The target is a bacterial response regulator.

Target sequence: MNDTTEQETPRRKKVLLIDDEEDFCFFVKLNLEKTGKYEVITTTSGETGLIMASKEHPDLVLLDIIMPDMNGGQVAGLLLDDANTKDIPVLFITAIASRSETQSQDGIIGGRMFIAKPVTAEELEIKIDSVLHE

Starting minibinder sequence: SREQRRKALALMDQMAPYFNEKESRSFGQAIDDGDYVMAKVIIAEVINKAPEALRPEYQAKLDQI

In silico complex, binder last:
Amino acid sequence: MNDTTEQETPRRKKVLLIDDEEDFCFFVKLNLEKTGKYEVITTTSGETGLIMASKEHPDLVLLDIIMPDMNGGQVAGLLLDDANTKDIPVLFITAIASRSETQSQDGIIGGRMFIAKPVTAEELEIKIDSVLHE
Amino acid sequence: SREQRRKALALMDQMAPYFNEKESRSFGQAIDDGDYVMAKVIIAEVINKAPEALRPEYQAKLDQI
Repeated sequence: MNDTTEQETPRRKKVLLIDDEEDFCFFVKLNLEKTGKYEVITTTSGETGLIMASKEHPDLVLLDIIMPDMNGGQVAGLLLDDANTKDIPVLFITAIASRSETQSQDGIIGGRMFIAKPVTAEELEIKIDSVLHE
Repeated sequence: SREQRRKALALMDQMAPYFNEKESRSFGQAIDDGDYVMAKVIIAEVINKAPEALRPEYQAKLDQI
């Protein structure tokens, strides 16, 4: 029987961005989606983000650290506690500008993956592809 | 650990003029949860807002946590 799964293009990876800055959410969604490689869903709330992660099953969570309701560590902890979301990789976004210490461990601090703001769409794409083994 | 908590709180207290409300709340949450990796990352973000002359001292203290 002929194989019906011709791999011309990969399916889009689903990325959930949890960040309380609406303009950043809009900018990231616009720029990542125009590559044709990603579907980006966004929220400005940690609590809503947990619900969306469980319902939408993203391939990756992009997670802000400093948010008004819950910090990113709390969100990540709850994602790990939930069987529906515990296997979703998390990439933290930090506002540390161009600091060598955050870059010196391939963005890994205490077993957690980080990327620094400000970030270009290209830098973010490269990091996301690396985390997803693309 | 108790020592990481003590050092993190002492450094935050020294840097208090540079923390805004959201940063202070996020730091406090990290401390209450015993999440010293997050507490240190939050301090590191705030160091960038401190006067340049003070940043090496704060970074050195952060590195000891």

All structures and outcomes here were predicted by computer, not measured in a laboratory.

The first design made the binder mutation K22D, and predicted affinity was essentially unchanged. On helix 2, Lys22 had formed a salt bridge with target Asp20 and rested against target Ile66, Met67 and Pro68. Aspartate kept only the Pro68 packing and brought a like charge near Asp20. That this was tolerated suggests the salt bridge mattered little. The starting sequence remained the best design so far.

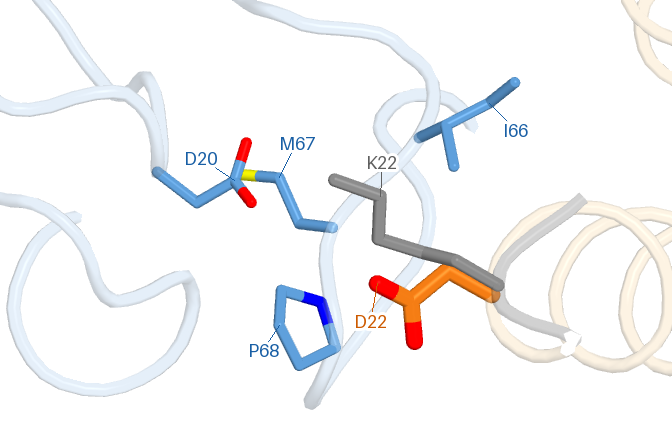
K22D is shown with the old side chain gray, the new one orange, and target Asp20, Ile66, Met67 and Pro68 blue. The close-ups each come from a single predicted structure, whose polar contacts are dashed; some don't hold up in repeat predictions, and the text doesn't count them.

With M38F+I42F, predicted binding was far weaker. On helix 3, binder Met38 had lain among target Ile65, Gly73, Phe92, Arg112 and Phe114, while binder Ile42 met target Ile65 and Ile66. The mutant could not be placed reliably on the target. One or both rigid rings may have been too bulky for this largely hydrophobic patch.

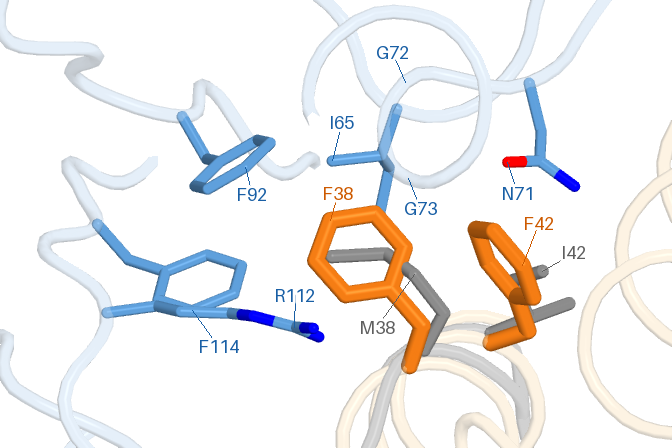
M38F+I42F is shown among target residues including Ile65, Phe92, Arg112 and Phe114.

E23R+V41I made no appreciable difference to predicted affinity and was not kept. Binder residue 23 leaned on target Ile66 with either charge, and the slightly larger isoleucine at binder position 41 met target Phe114 as valine had.

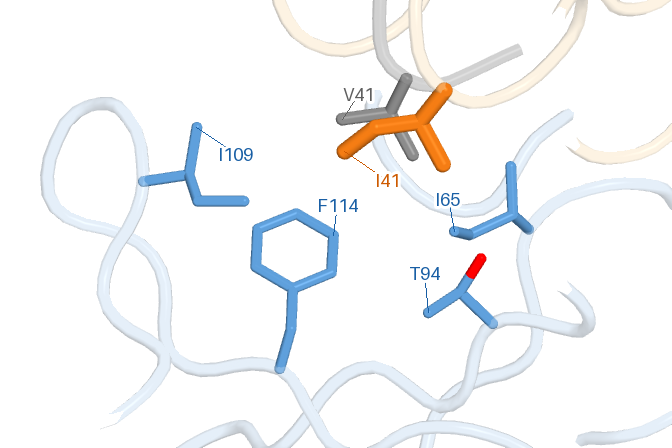
V41I is shown with target Ile65, Thr94, Ile109 and Phe114.

D35S+V37A was computed to be highly unfavorable. Asp35, in the binder loop between helices 2 and 3, had made a salt bridge with target Arg112, and binder Val37 had covered target Ile109 and Gly110. No dependable complex emerged, which could reflect the lost charge, the lost nonpolar surface or both.

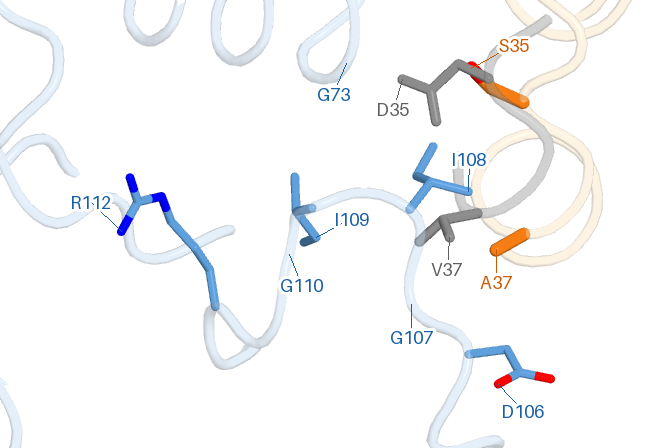
D35S+V37A appears near target residues including Ile109, Gly110 and Arg112.

For D33P+M38S, predicted affinity decreased sharply. Binder Asp33 had hydrogen-bonded to target Gln74, but the mutant's binding mode was too uncertain to read. Proline may have distorted helix 2, and a small polar serine seems a poor substitute for binder Met38 against hydrophobic residues.

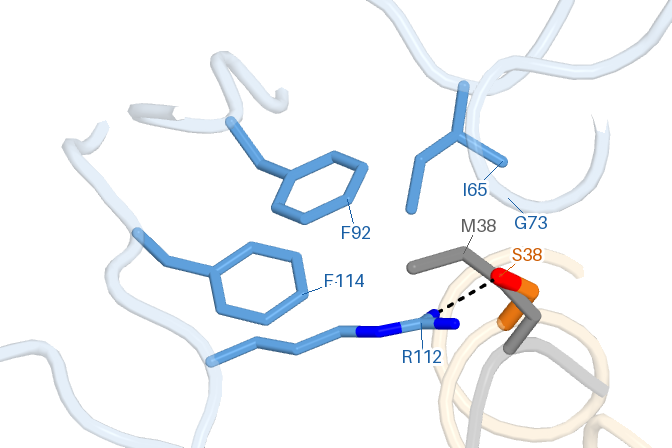
M38S is drawn with target Ile65, Gly73, Phe92, Arg112 and Phe114.

V37M+Q59K weakened predicted binding. Binder Met37 still reached target Ile109 but lost valine's contact with Gly110. On helix 4, binder Gln59 had hydrogen-bonded to target Arg99, whereas lysine, a poor match for another positive charge, found no lasting partner. Either loss could have been responsible.

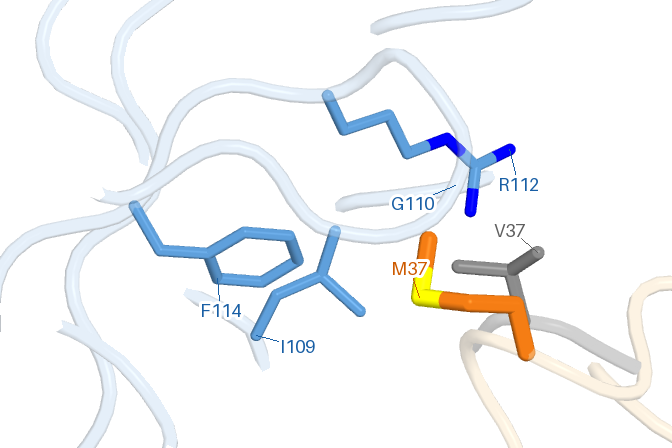
V37M is shown beside target Ile109, Gly110, Arg112 and Phe114.

Next came D33N+E45S, and predicted binding was much weaker. From helix 3, binder Glu45 had lain along target Thr94, Ala95 and Ile96, hydrogen-bonding to Thr94 and the Ala95 backbone. Serine was probably too short to do the same, although the mutant gave no trustworthy arrangement, and altering the partner of target Gln74 may also have contributed.

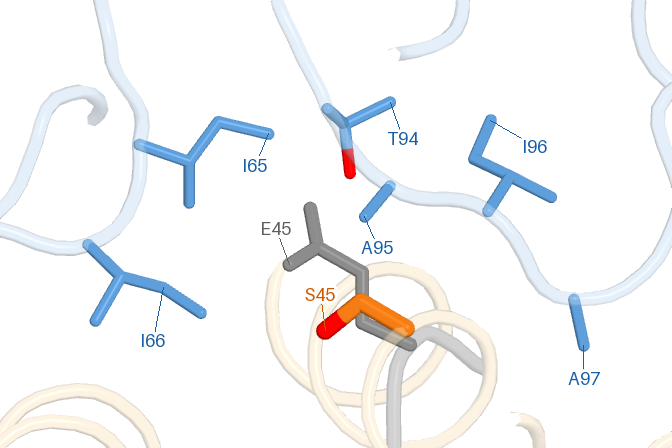
E45S appears with target residues including Thr94, Ala95 and Ile96.

G34A increased predicted affinity. Neither glycine nor alanine at this binder loop position touched the target consistently, so the contacts do not explain the gain. Alanine restricts the backbone more than glycine and may have steadied the turn between binder Asp33 and Asp35. This became the best design so far, and later designs carried G34A.

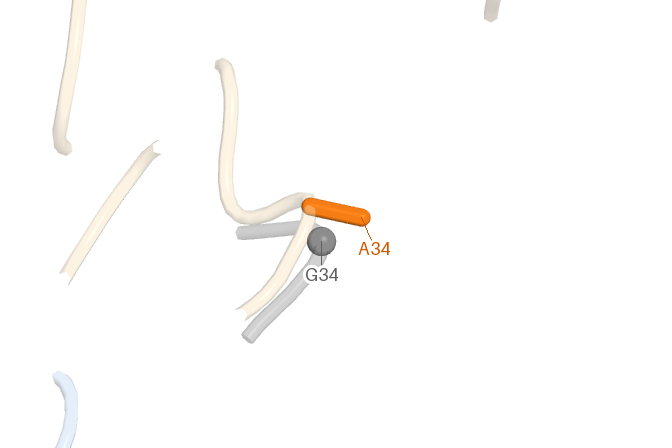
G34A is shown with no target residue close enough to draw.

Adding K40R+N48Q left predicted affinity about where it was. On helix 3, binder residue 40 went from grazing target Thr102 to a salt bridge with target Glu101, while binder residue 48 traded a hydrogen bond to the target's Ala95 backbone for contact with Ile96. Surface salt bridges often yield little because water competes for the charges. Neither mutation was kept.

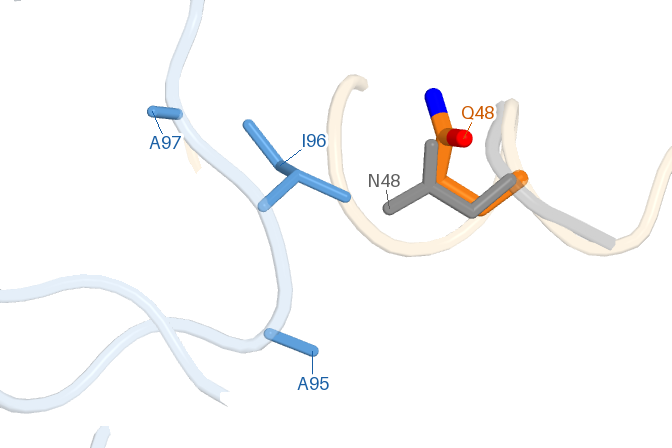
N48Q is drawn beside target Ala95, Ile96 and Ala97.

D35K caused a large decrease in predicted affinity. It put a positive charge where binder Asp35 had paired with target Arg112, and the binder no longer settled into a clear position. As a lone mutation, it showed that this position mattered, plausibly because attraction had become repulsion.

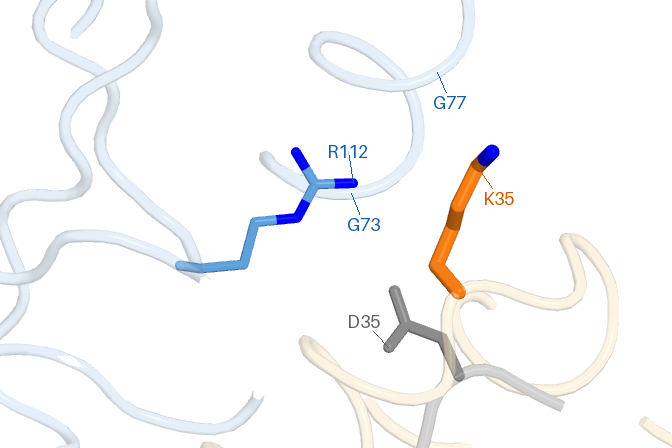
D35K is shown with target Gly73, Gly77 and Arg112.

The E23W+R25S design was predicted to bind far more weakly. Binder Glu23 had touched target Ile66, and binder Arg25 had hydrogen-bonded to the backbone of target Pro68. The new contacts could not be established. Serine lacks arginine's reach, but the bulky tryptophan could equally have interfered.

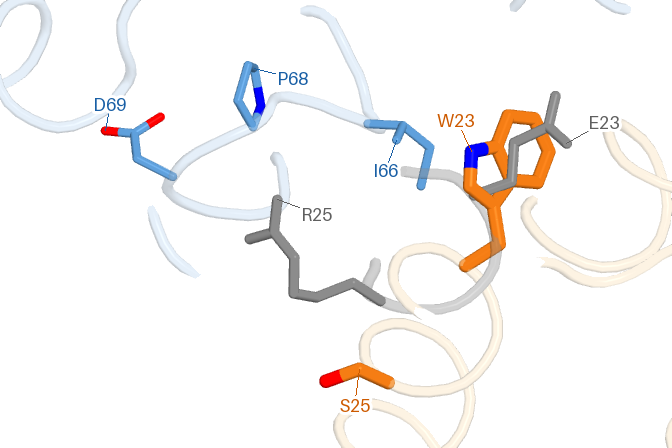
E23W+R25S appears beside target Ile66, Pro68 and Asp69.

E45A was computed to be strongly unfavorable. Binder Glu45 had packed against target Ile66, Thr94, Ala95 and Ile96; alanine touched only Ala95 and gave up the hydrogen bonds to Thr94 and Ala95. Binder Ser26 and Gln29 also lost hydrogen bonds to the target backbone at Met67 and Asp69, suggesting that the glutamate helped seat helix 2 as well.

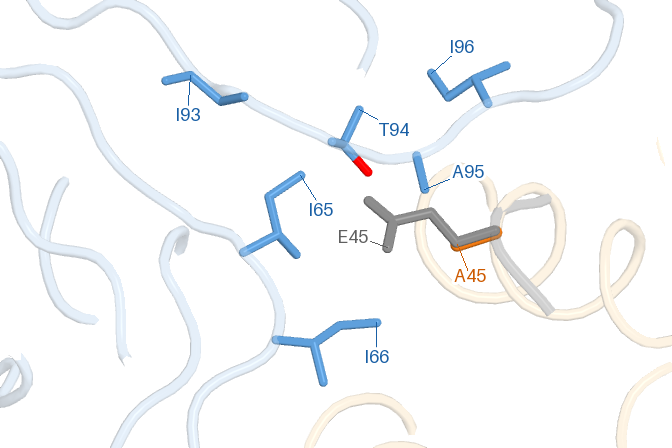
E45A is drawn with target residues including Ile66, Thr94, Ala95 and Ile96.

With A44I+D63N, predicted affinity decreased. Binder residue 44 shifted its contact from target Ile96 to Ala97, and binder residue 63 lost a faint touch on target Ser100. Farther away, binder Lys22 came off target Ile66 and Met67. The larger isoleucine may have nudged the binder, though its effect was not isolated.

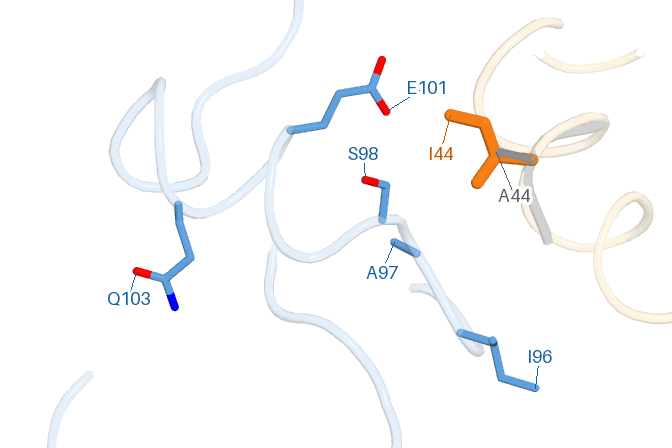
A44I is shown near target residues including Ile96, Ala97 and Ser98.

K22T+D33T gave weaker predicted binding. Binder Thr22 preserved the packing against target Ile66, Met67 and Pro68 without the Asp20 salt bridge, while binder Thr33 lost the hydrogen bond to target Gln74. Since K22D had removed that salt bridge harmlessly, position 33 was the likelier cause.

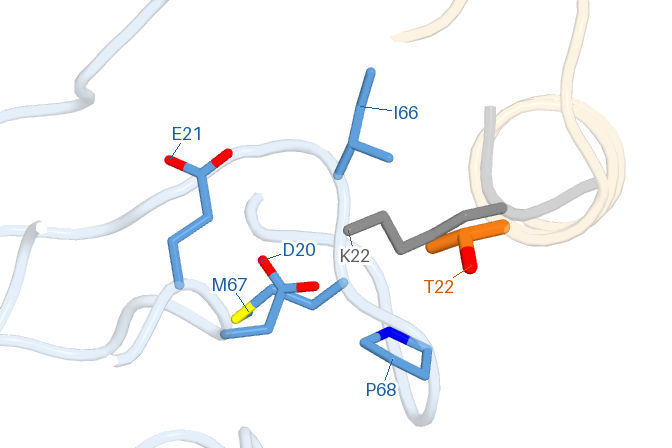
K22T appears with target Asp20, Glu21, Ile66, Met67 and Pro68.

For K22Y+Q59N, the computed effect was unfavorable. Binder Tyr22 retained only target Pro68, and binder residue 59 lost glancing contacts with target Ser98 and Ser100. Binder Ser26 also lost its hydrogen bond to target Met67, and binder Glu45 its contact with target Ile66. Aspartate at 22 had been tolerated with similarly sparse packing, so tyrosine's bulk or the change at 59 may have been responsible.

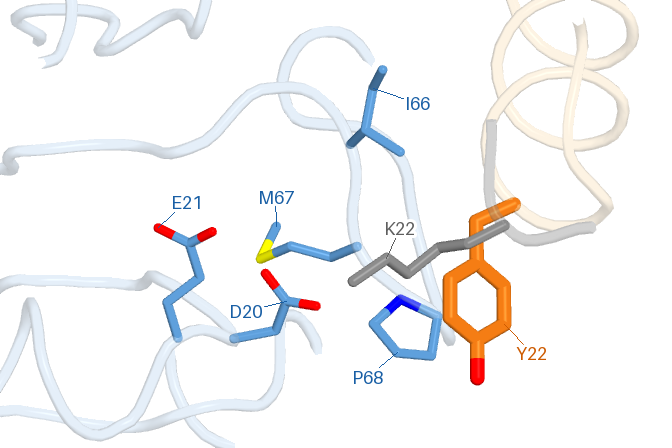
K22Y is drawn with target Asp20, Glu21, Ile66, Met67 and Pro68.

Q29N+D35E decreased predicted affinity greatly. Binder Gln29 had hydrogen-bonded to the target backbone at Asp69 and Asn71 and rested on Gln74, while binder Asp35 paired with target Arg112. Each mutation kept the functional group and changed the length by one carbon, yet no well-defined complex resulted. Exact reach probably mattered at one or both positions.

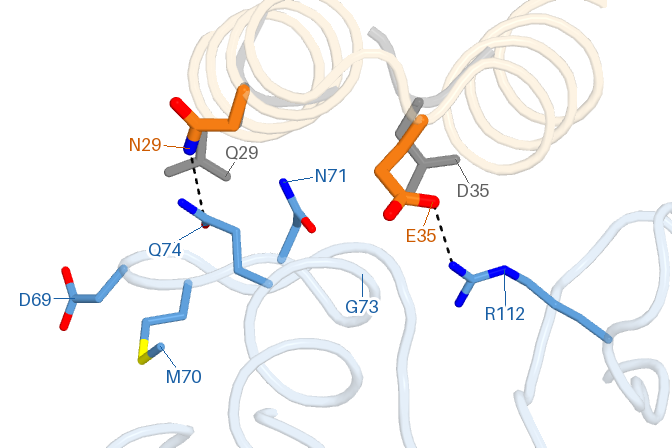
Q29N+D35E is shown with target residues including Asp69, Asn71, Gln74 and Arg112.

With M38I+N48A, predicted binding was stronger. Binder Ile38 kept target Ile65, Gly73 and Arg112 but left Phe92 and Phe114, and binder Val41 gained target Ile65. Binder residue 48 gave up its hydrogen bond to the target's Ala95 backbone and merely brushed Ala97. These contacts do not readily explain the gain; a compact isoleucine may have fitted better, or alanine may have stabilized helix 3. Both mutations joined G34A in the best design so far.

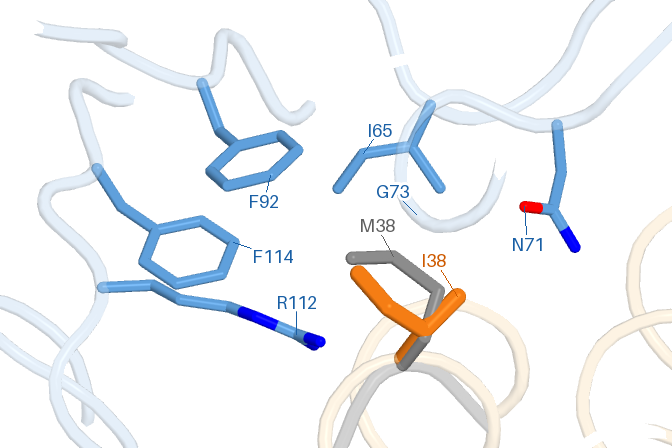
M38I appears among target residues including Ile65, Gly73, Phe92, Arg112 and Phe114.

E3R+E23D was computed to be favorable, and both mutations were carried forward. Binder residue 3, on helix 1, had no persistent target contact before or after. Binder Asp23 only skimmed target Ile66, where glutamate had packed, and binder Ile38 lost contact with target Ile65. Nothing in these contacts accounts for the improvement, and neither mutation can be credited alone.

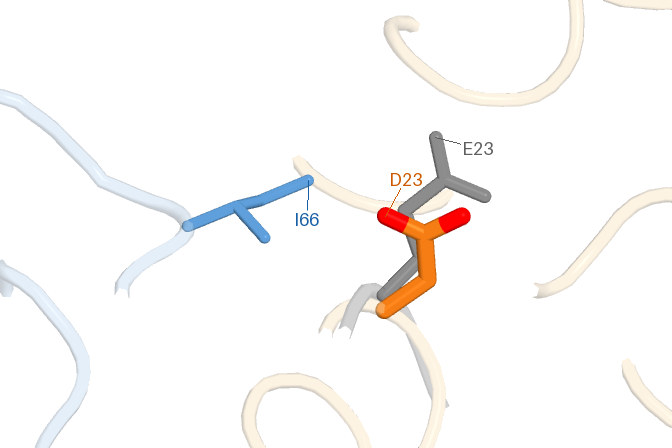
E23D is shown beside target Ile66.

R25E+D33E made predicted binding much weaker. Binder Glu25 could not donate arginine's hydrogen bond to the backbone of target Pro68, and it made marginal contact with target Asp69, another acid. Binder Glu33 still lay against target Gln74 but no longer hydrogen-bonded to it. Either lost bond, or charge repulsion, could explain the drop.

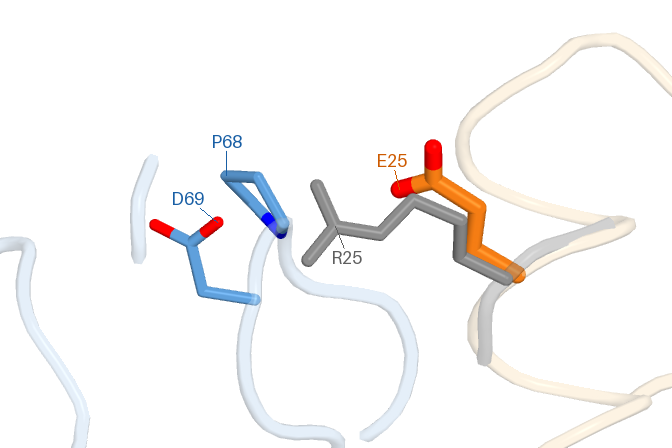
R25E is drawn with target Pro68 and Asp69.

The best design overall carried E3R+E23D+G34A+M38I+N48A. Its interface was modelled with confidence, and its predicted binding was far stronger than that of the starting design.

Final sequence: SRRQRRKALALMDQMAPYFNEKDSRSFGQAIDDADYVIAKVIIAEVIAKAPEALRPEYQAKLDQI

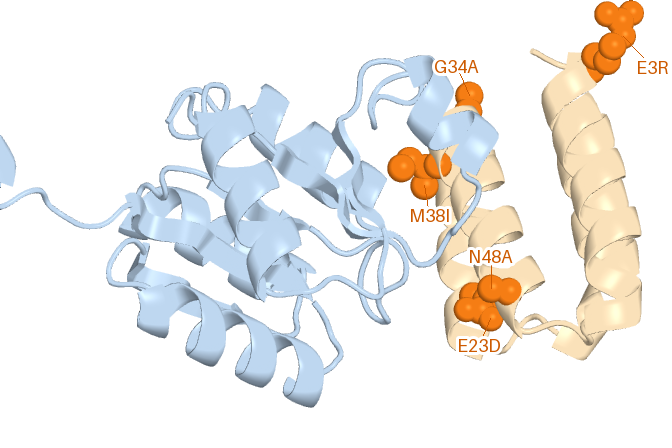
The whole final complex is shown with the target pale blue, the binder pale orange and the side chains that differ from the start as orange spheres.

For this target, the predictions favor a binder with modest nonpolar side chains on helix 3, bordered by precisely sized polar groups. Binder Val37, Ile38, Val41, Ile42 and Ala44 covered a target surface that includes Ile65, Ile66, Gly73, Ile96, Ile109 and Phe114. The clearest polar requirements, each tested alone, were binder Asp35 facing target Arg112 and binder Glu45 reaching target Thr94 and Ala95. Paired mutations also argued for keeping binder Arg25, Gln29 and Asp33, which hydrogen-bonded to the target stretch from Pro68 to Gln74. Alanine was preferred to glycine at binder position 34, while positions 22 and 23 tolerated either charge.

The predictions disfavor a positive charge at binder position 35 and a short side chain at 45. Less certainly, because the mutations came in pairs, they also argue against aromatic rings at 38 and 42, serine at 38, extra bulk at 44, and changes in the length of the polar side chains at 25, 29, 33 and 35.